The surface this binder covers is mostly helix, bordered by a strand and a loop, with greasy and charged side chains close together. It lies near the N-terminus of the target, a type II toxin-antitoxin system toxin of the RelE/ParE family from Nocardia. The binder is a nanobody, numbered here sequentially along its chain. Every structure and binding outcome below is computed, not measured.

The target sequence is: MRDTTAAKLVQFVGRPLDELRDFPAEAKDEAGHHIYLAQLGDTPPGSKAMPDIGRGVREIRIAENDGWFRVLYIAELKGRVWVLHCFQKKSNQIPKTAKDMGIKRYKLAVDEAKEL

The starting nanobody is: QVQLQESGGGLVQAGGSLRLTCALSERTSSIYFLGWFRQPPGKEREFVASLSLRRGITHYTDSVKGRFTISRDNAENTLYLQMNSLKTEDTAVYYCAASELFLVNVPEAYDYWGQGTQVTVSS

Here is the predicted structure of the unmutated complex.
């Protein structure tokens, strides 16, 4: 039975909290809810594994009338969820810049986790 | 701009109850999440409870589950924290907070904060 009261801490690596704040209101609400599901240890519906970015990395996928919104995160590292990058995509492919930012921040997250 | 004001704090003996109230100056369509945080003496501010306005989801930190209840009165634009079976470790300044983001236990995500109300639980 799921216990909705046990939520992992969440870390934002670099500026993804600011990036999330820039989402339109409905996309922000939906993304936050998916991050909450990840904090409970659930796999957000429609999310995708992103092993090319790093071990345990997943992509939250939000569709709204204004476009497609994505959150790259590590599902579990040192008992926490790590949010790496929040962005809007304009095509079917993840932009190279977004993938590169995810990889950069994945490496930063691993380094930060060593100090926990 | 939303302003928050807490009330209902005070001195209470262990095992007692208090109800904290947070008045919001106005309802805005961009506020999706309300919460309570607390700062115990000499410690960092910590998450207590949250309520999603759109989803009705509540979340509590483990140490208060079963004892505290977060709720709201939409007609009065008011958030409550009912605190039962109080313990000395519940002693803290309690803050209400509001956010455009649905993020549990992330103080950095809350855009609006009250001034705080002191709760002191004596043995």
């Amino acid at each position: 039975m799921r216990d909705t009261t046990a939520a992992k801490l969440v870390q934002f690596v670099g500026r993804p909290l600011d990036e999330l704040r820039d989402f339109p209101a409905e996309a922000k609400d939906e993304a936050g809810h998916h991050i909450y599901l990840a904090q409970l240890g659930d796999t957000p519906p429609g999310s995708k594994a992103m092993p090319d970015i790093g071990r345990g990395v997943r992509e939250i996928r939000i569709a709204e009338n204004d476009g497609w919104f994505r959150v790259l995160y590590i599902a579990e590292l040192k008992g926490r969820v790590w949010v790496l990058h929040c962005f809007q995509k304009k095509s079917n492919q993840i932009p190279k810049t977004a993938k590169d930012m995810g990889i950069k921040r994945y490496k930063l997250a691993v380094d930060e986790a060593k100090e926990l | 701009q939303v302003q928050l004001q807490e009330s209902g704090g005070g001195l209470v003996q262990a095992g007692g109850s208090l109800r904290l109230t947070c008045a919001l100056s106005e309802r805005t369509s961009s506020i999706y999440f309300l919460g309570w945080f607390r700062q115990p003496p000499g410690k960092e501010r910590e998450f207590v409870a949250s309520l999603s306005l759109r989803r009705g989801i509540t979340h509590y930190t483990d140490s208060v589950k079963g004892r505290f209840t977060i709720s709201r009165d939409n007609a009065e634009n008011t958030l409550y924290l009912q605190m039962n079976s109080l313990k000395t470790e519940d002693t803290a300044v309690y803050y209400c907070a509001a956010s455009e983001l649905f993020l549990v236990n992330v103080p950095e995500a809350y855009d609006y904060w009250g001034q705080g109300t002191q709760v002191t639980v004596s043995s």

Initially, the binder's CDR3 runs across the target's V10, F12 and helical face, while CDR1 and CDR2 approach the target's D29. Each candidate makes replacements in the parent sequence, the best design so far, and is compared with it.

In the presence of R55S+L101K, predicted binding is greatly diminished. In the parent, R55 of CDR2 forms salt bridges with the target's D29 and E30 and hydrogen-bonds to its H33, while L101 of CDR3 rests against the target's L20 and K28. Serine lacks arginine's reach and charge, and lysine brings a positive charge beside K28. Either could explain why no reliable pose emerges.

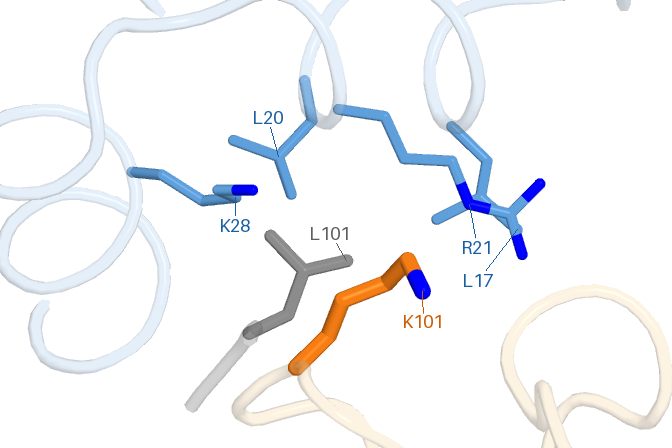
L101K near the target's L17, L20, R21 and K28, with the old side chain gray, the new one orange and target residues blue. The close-ups each come from a single predicted structure, whose polar contacts are dashed; a bond that most other predictions lack is treated as absent in the text.

The predicted outcome of R55P+L101K: it strongly destabilizes the complex. Proline cannot pair with the target's acids either, and it constrains the loop backbone. The pose is again uncertain, and with L101K repeated, position 55 cannot be judged alone.

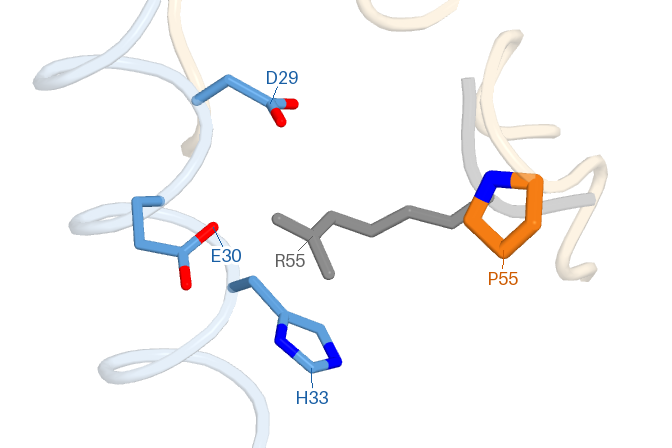
R55P laid onto the earlier design's pose, with the target's D29, E30 and H33.

Engineered into the parent sequence, R55G+D111Y loosens modelled binding considerably. Glycine makes no consistent contact, and the tyrosine in CDR3 only grazes the target's R21, where D111 forms a salt bridge. L101 is intact this time, so the lost charge pairs are a plausible cause.

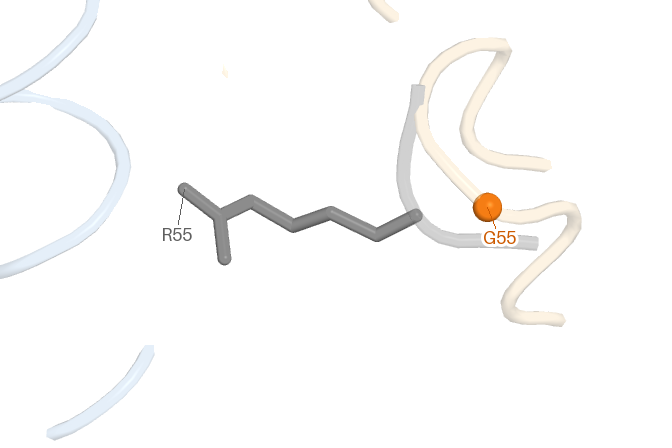
R55G, with the old binder laid onto the new pose and no target residue close enough to draw.

With L103M+V106A, binding is expected to increase. In CDR3, L103 contacts the target's F12 and I35, whereas the flexible methionine lies against V10 and F12, a pair that the shortened residue 106 now only brushes. Methionine may be using room that valine vacates. The binder's H59 also gains a hydrogen bond to the target's A7 backbone, although its R54 loses a salt bridge to D29. Both replacements enter the parent sequence.

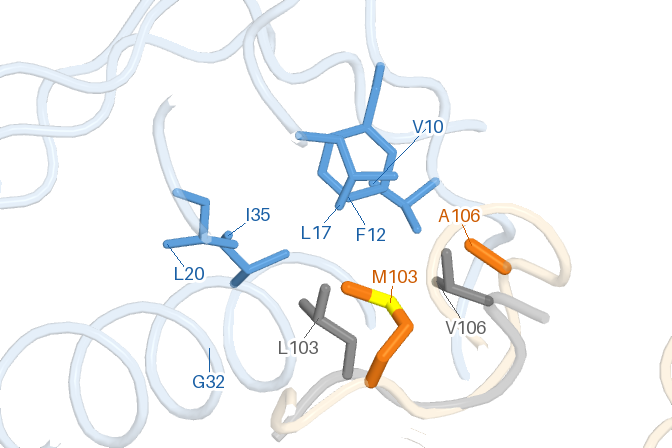
L103M+V106A among the target's V10, F12, L20 and I35.

Here is the call for Y32D+N105R: predicted binding is far down. Y32 in CDR1 leans on the target's D29, while aspartate finds no stable contact, perhaps because like charges repel. In CDR3, N105 hydrogen-bonds to the target's Q39 and the backbone of A7 and K8. Arginine keeps the A7 bond and touches L9, but gives up the others.

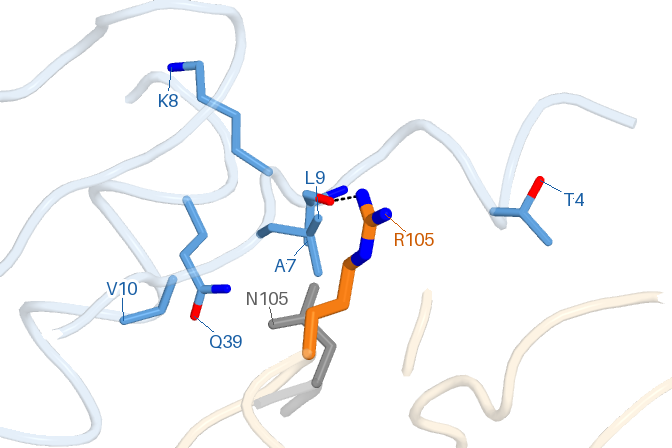
N105R beside the target's A7, K8, L9 and Q39.

In the presence of E100S+L101Y, modelled binding falls sharply, and no dependable pose is found. The parent's E100 only skims the target's K28, whereas L101 nestles among L20, R21 and K28. That makes the tyrosine the likelier culprit, since its ring may be too bulky for a spot that suits leucine.

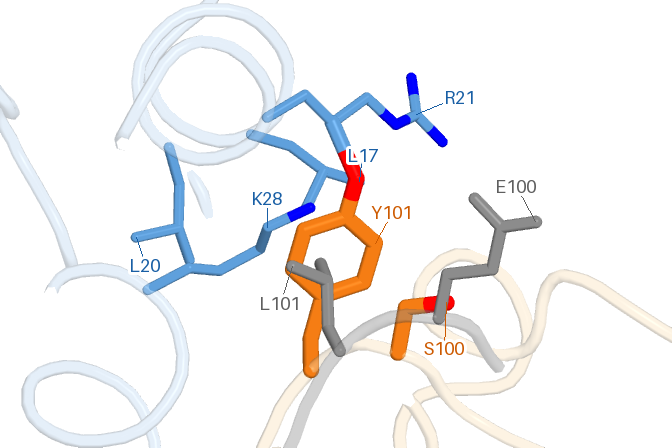
E100S+L101Y near the target's L17, L20, R21 and K28.

The computed outcome of R55Y+L101K: the complex is much less stable. Tyrosine could in principle stack with the target's H33, but it offers no charge to D29 and E30. Lysine, meanwhile, sits between the target's positive R21 and K28 if the loop stays put. The binder has no clear placement.

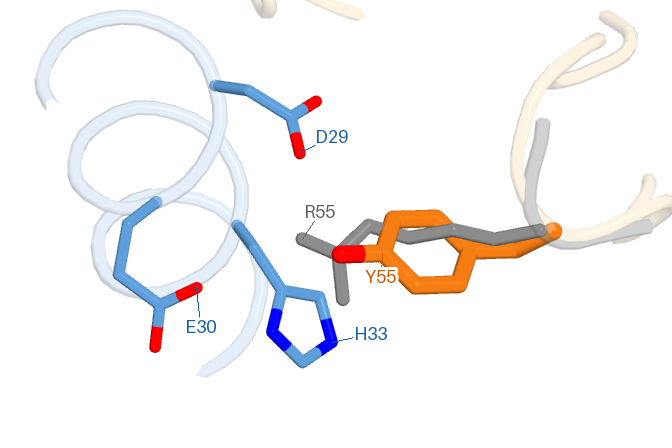
R55Y laid onto the earlier design's pose, with the target's D29, E30 and H33.

Introduced into the parent sequence, F102Y+V104D is predicted to loosen binding greatly. F102 of CDR3 lies over the target's G32, H33 and Y36, and V104 also contacts Y36. Because glycine has no side chain, G32 leaves a hollow on the helix where a ring can settle. Adding a hydroxyl and a charge to this snug patch may be costly, though the pose is too uncertain to tell.

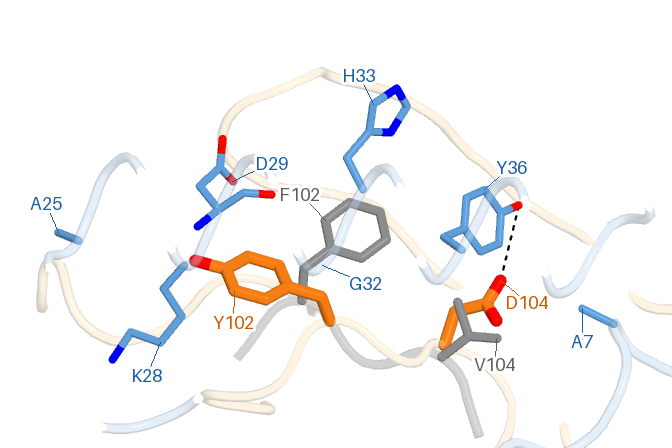
F102Y+V104D around the target's G32, H33 and Y36.

Once H59L+D111N is considered, binding is expected to decrease steeply. H59 of CDR2 touches the target's A6 and A7 and hydrogen-bonds to the A7 backbone, which a leucine side chain cannot do. Asparagine keeps the shape of D111 but removes the charge that pairs with the target's R21. Either loss might underlie the lack of a reliable pose.

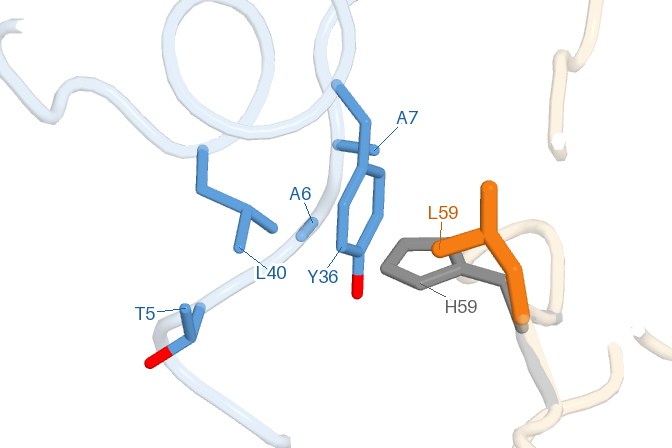
H59L laid onto the earlier design's pose, near the target's A6, A7 and Y36.

The call for F102V+M103F: computed binding is far down. Valine still touches the target's G32 and H33 but no longer reaches Y36. The new phenylalanine contacts F12, L20 and I35 in place of methionine's V10 and F12, and the binder's H59 moves from A6 and A7 to Y36. A ring at 103 apparently does not make up for one removed from 102.

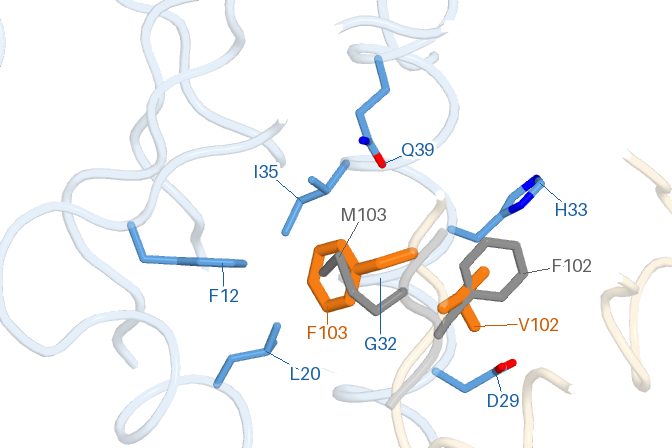
F102V+M103F among the target's F12, L20, G32, H33 and I35.

In the presence of R55T+N105W, predicted binding is severely diminished, with no trustworthy pose. Threonine is too short and neutral to reproduce the salt bridges of R55. Tryptophan puts a large ring where a small amide hydrogen-bonds to the target's backbone and Q39. Both changes plausibly disrupt polar contacts.

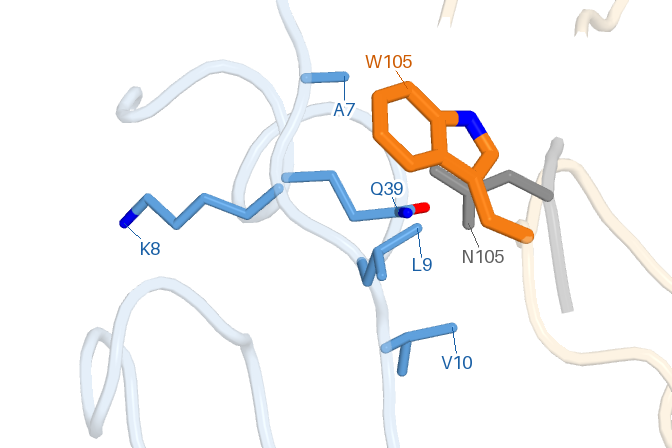
N105W beside the target's A7, K8, L9 and Q39.

The predicted outcome of Y32L+F102L: it substantially destabilizes the complex. The binder's residue 32 shifts from the target's D29 to A25 and K28. Leucine at 102 abandons G32, H33 and Y36 for F12, L20 and I35, and the binder's R55 loses its hydrogen bond to H33. This suggests that the phenylalanine helps hold the loop in register on the helix.

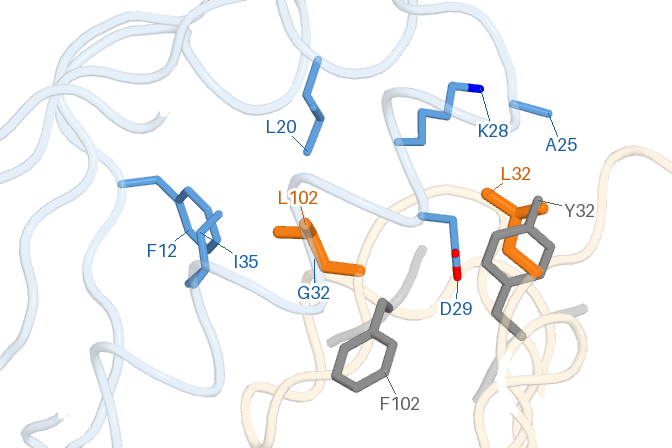
Y32L+F102L with the target's F12, L20, A25, K28, G32 and I35.

Built into the parent sequence, F102L+N105H loosens modelled binding drastically. The flat ring over the target's G32 is gone again, and histidine may not reproduce the hydrogen-bond geometry of asparagine at A7, K8 and Q39. Without a settled pose, their effects cannot be separated.

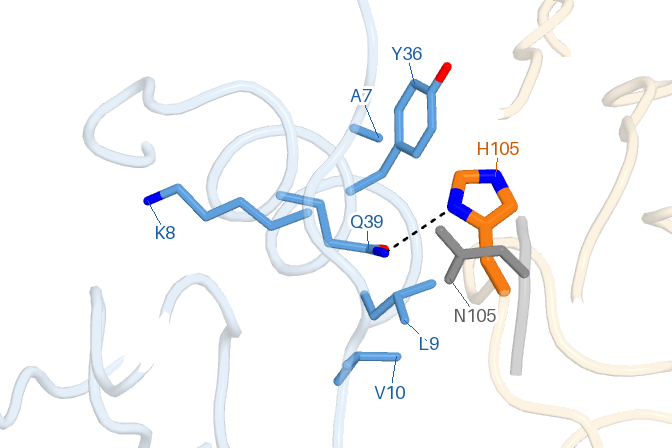
N105H near the target's A7, K8, L9 and Q39.

With F102L+A109S, binding is expected to decrease greatly, and the pose is again unreliable. A109 in CDR3 touches the target's L17, and serine adds only a hydroxyl to that greasy contact. Since F102L fares badly with different partners, it is the stronger suspect.

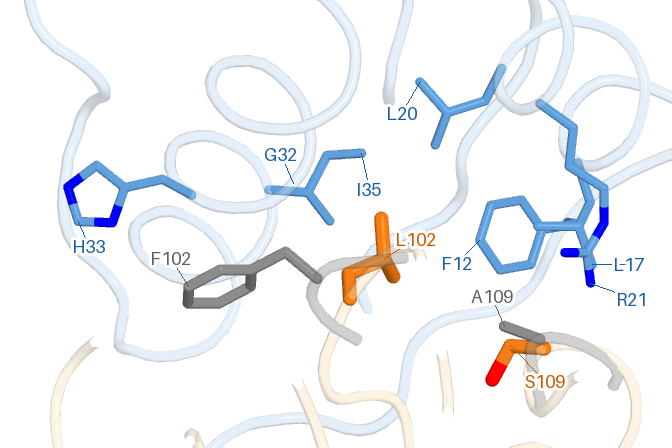
F102L+A109S with the target's F12, L17, G32 and H33.

Here is the call for R55H+E108V: predicted binding is far down. The pose shifts, and histidine makes only glancing contact with the target's H33 and Y36, without the salt bridges. In CDR3, valine at 108 loses contact with the target's F12 but keeps L17 and the backbone hydrogen bond to R21. The larger loss therefore seems to be at 55.

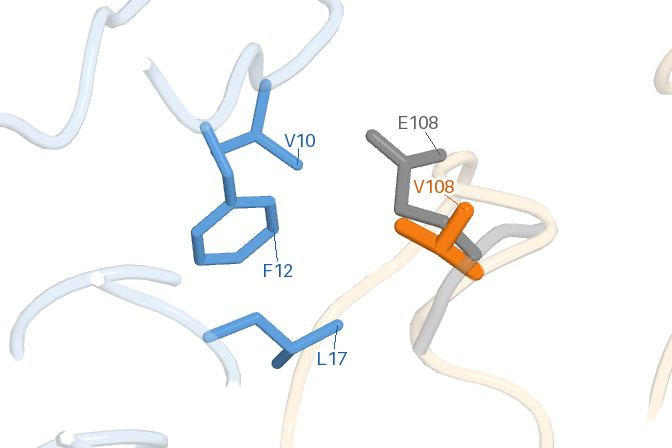
E108V beside the target's V10, F12 and L17.

In the presence of R55K+A109G, computed binding is greatly diminished. Lysine keeps the positive charge, yet it only grazes the target's D29. Charge alone seems insufficient, perhaps because arginine's broad guanidinium group can engage D29, E30 and H33 together. Glycine also weakens the contact with the target's L17 and may make CDR3 floppier.

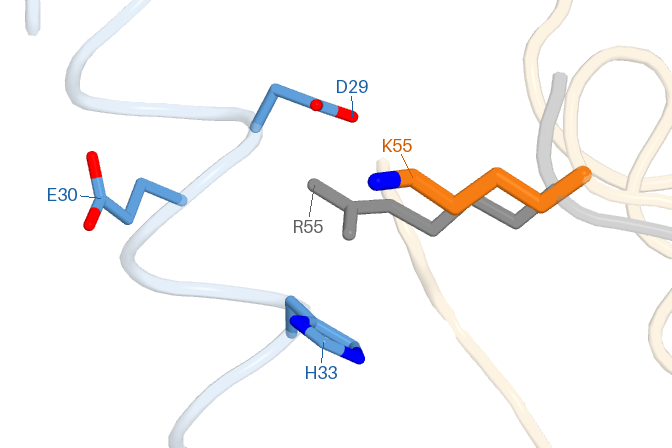
R55K facing the target's D29, E30 and H33.

The predicted outcome of Y32I+E100S: it stabilizes the complex. Isoleucine keeps tyrosine's contact with the target's D29, and serine skims K28 just as glutamate does, so the direct contacts do not explain the gain. Elsewhere, the binder's R54 returns to D29 and its H59 hydrogen-bonds to Y36, while A109 leaves L17. Both replacements join the parent sequence. That E100S is tolerated here also points to L101Y as the trouble in their earlier pairing.

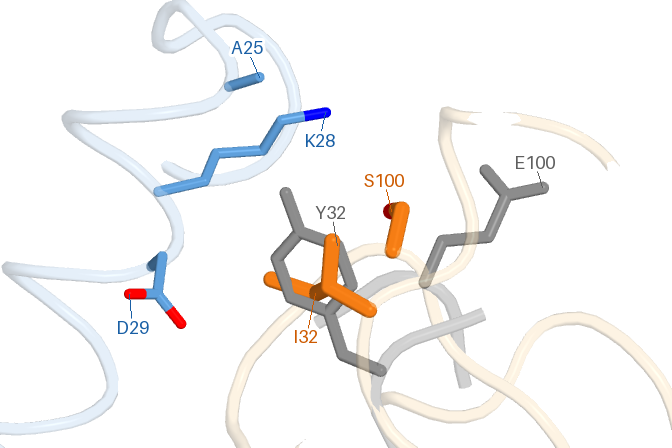
Y32I+E100S near the target's A25, K28 and D29.

Engineered into the parent sequence, S100H+A106V tightens predicted binding. Histidine stays at the fringe of the target's K28, while the restored valine fills out the contact with V10 and F12. The binder's V104 gains a backbone hydrogen bond to Q39 as N105 loses its bonds to A7 and Q39. Better hydrophobic packing is a plausible cause, and it hints that the earlier gain owed more to L103M than to V106A, though neither is tested alone. Both new replacements are carried forward.

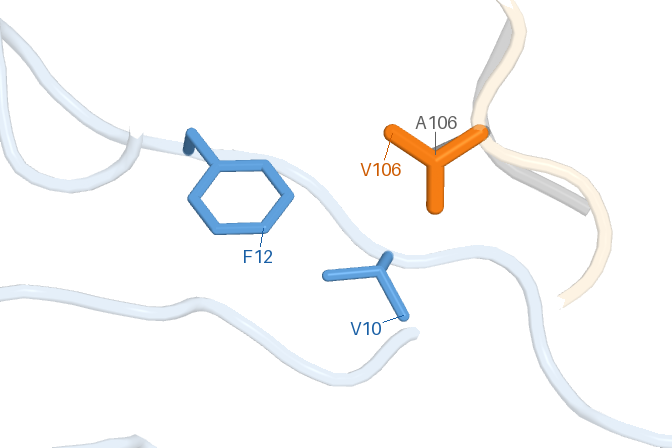
A106V against the target's V10 and F12.

Once F102L+M103I is considered, binding is expected to decrease sharply. The pose shifts: leucine keeps the target's H33 but loses G32 and Y36, and isoleucine keeps F12 but loses I35. The binder's I32 and E108 also pull away from D29 and L17. These branched side chains seem to fill the site less well than phenylalanine and methionine.

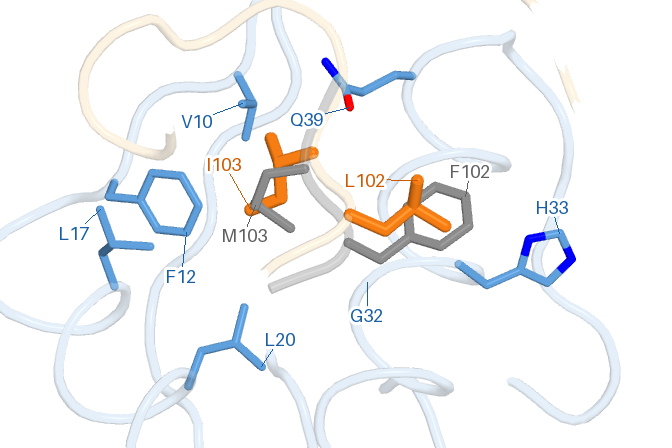
F102L+M103I among the target's F12, G32 and H33.

The best design overall is the S100H+A106V candidate, which differs from the start by Y32I+E100H+L103M. It is predicted to bind far better than the starting nanobody, with a confidently modelled interface.

Its sequence is: QVQLQESGGGLVQAGGSLRLTCALSERTSSIIFLGWFRQPPGKEREFVASLSLRRGITHYTDSVKGRFTISRDNAENTLYLQMNSLKTEDTAVYYCAASHLFMVNVPEAYDYWGQGTQVTVSS

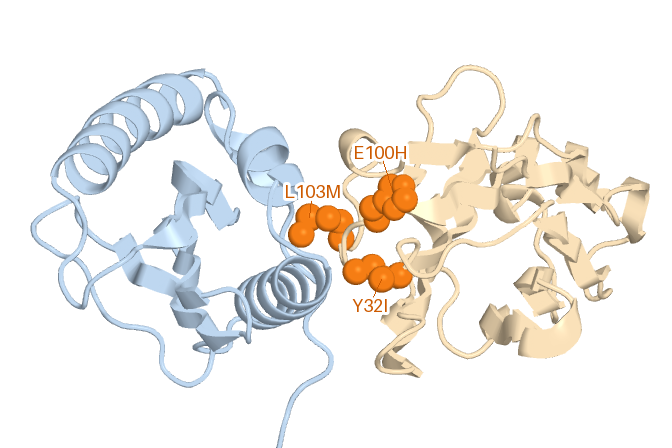
The final complex, with the target pale blue, the binder pale orange and the side chains that differ from the start as orange spheres.

For this target, the predictions favor a hydrophobic CDR3 flanked by polar contacts from CDR2. They favor leucine at binder position 101 against the target's L20, R21 and K28, phenylalanine at 102 over G32, H33 and Y36, and valine at 104 beside Y36. Methionine at 103 and valine at 106 cover the greasy patch of V10, F12 and I35, and E108 adds contact with L17 and a backbone hydrogen bond to R21. In CDR2, the predictions favor arginine at 55, paired with the target's D29 and E30, and histidine at 59, hydrogen-bonded to Y36.

The clearest room for change is at the edge, where isoleucine suits binder position 32 and serine or histidine is accepted at 100. The predictions argue against replacing R55, even with lysine, against trading F102 for an aliphatic residue, and against putting charge or a large ring at 101 or 105. Adding an acid beside the target's D29 or Y36 also looks unfavorable. Because every replacement comes with a partner, these preferences are inferences, best supported at 55 and 102, where many different pairings agree.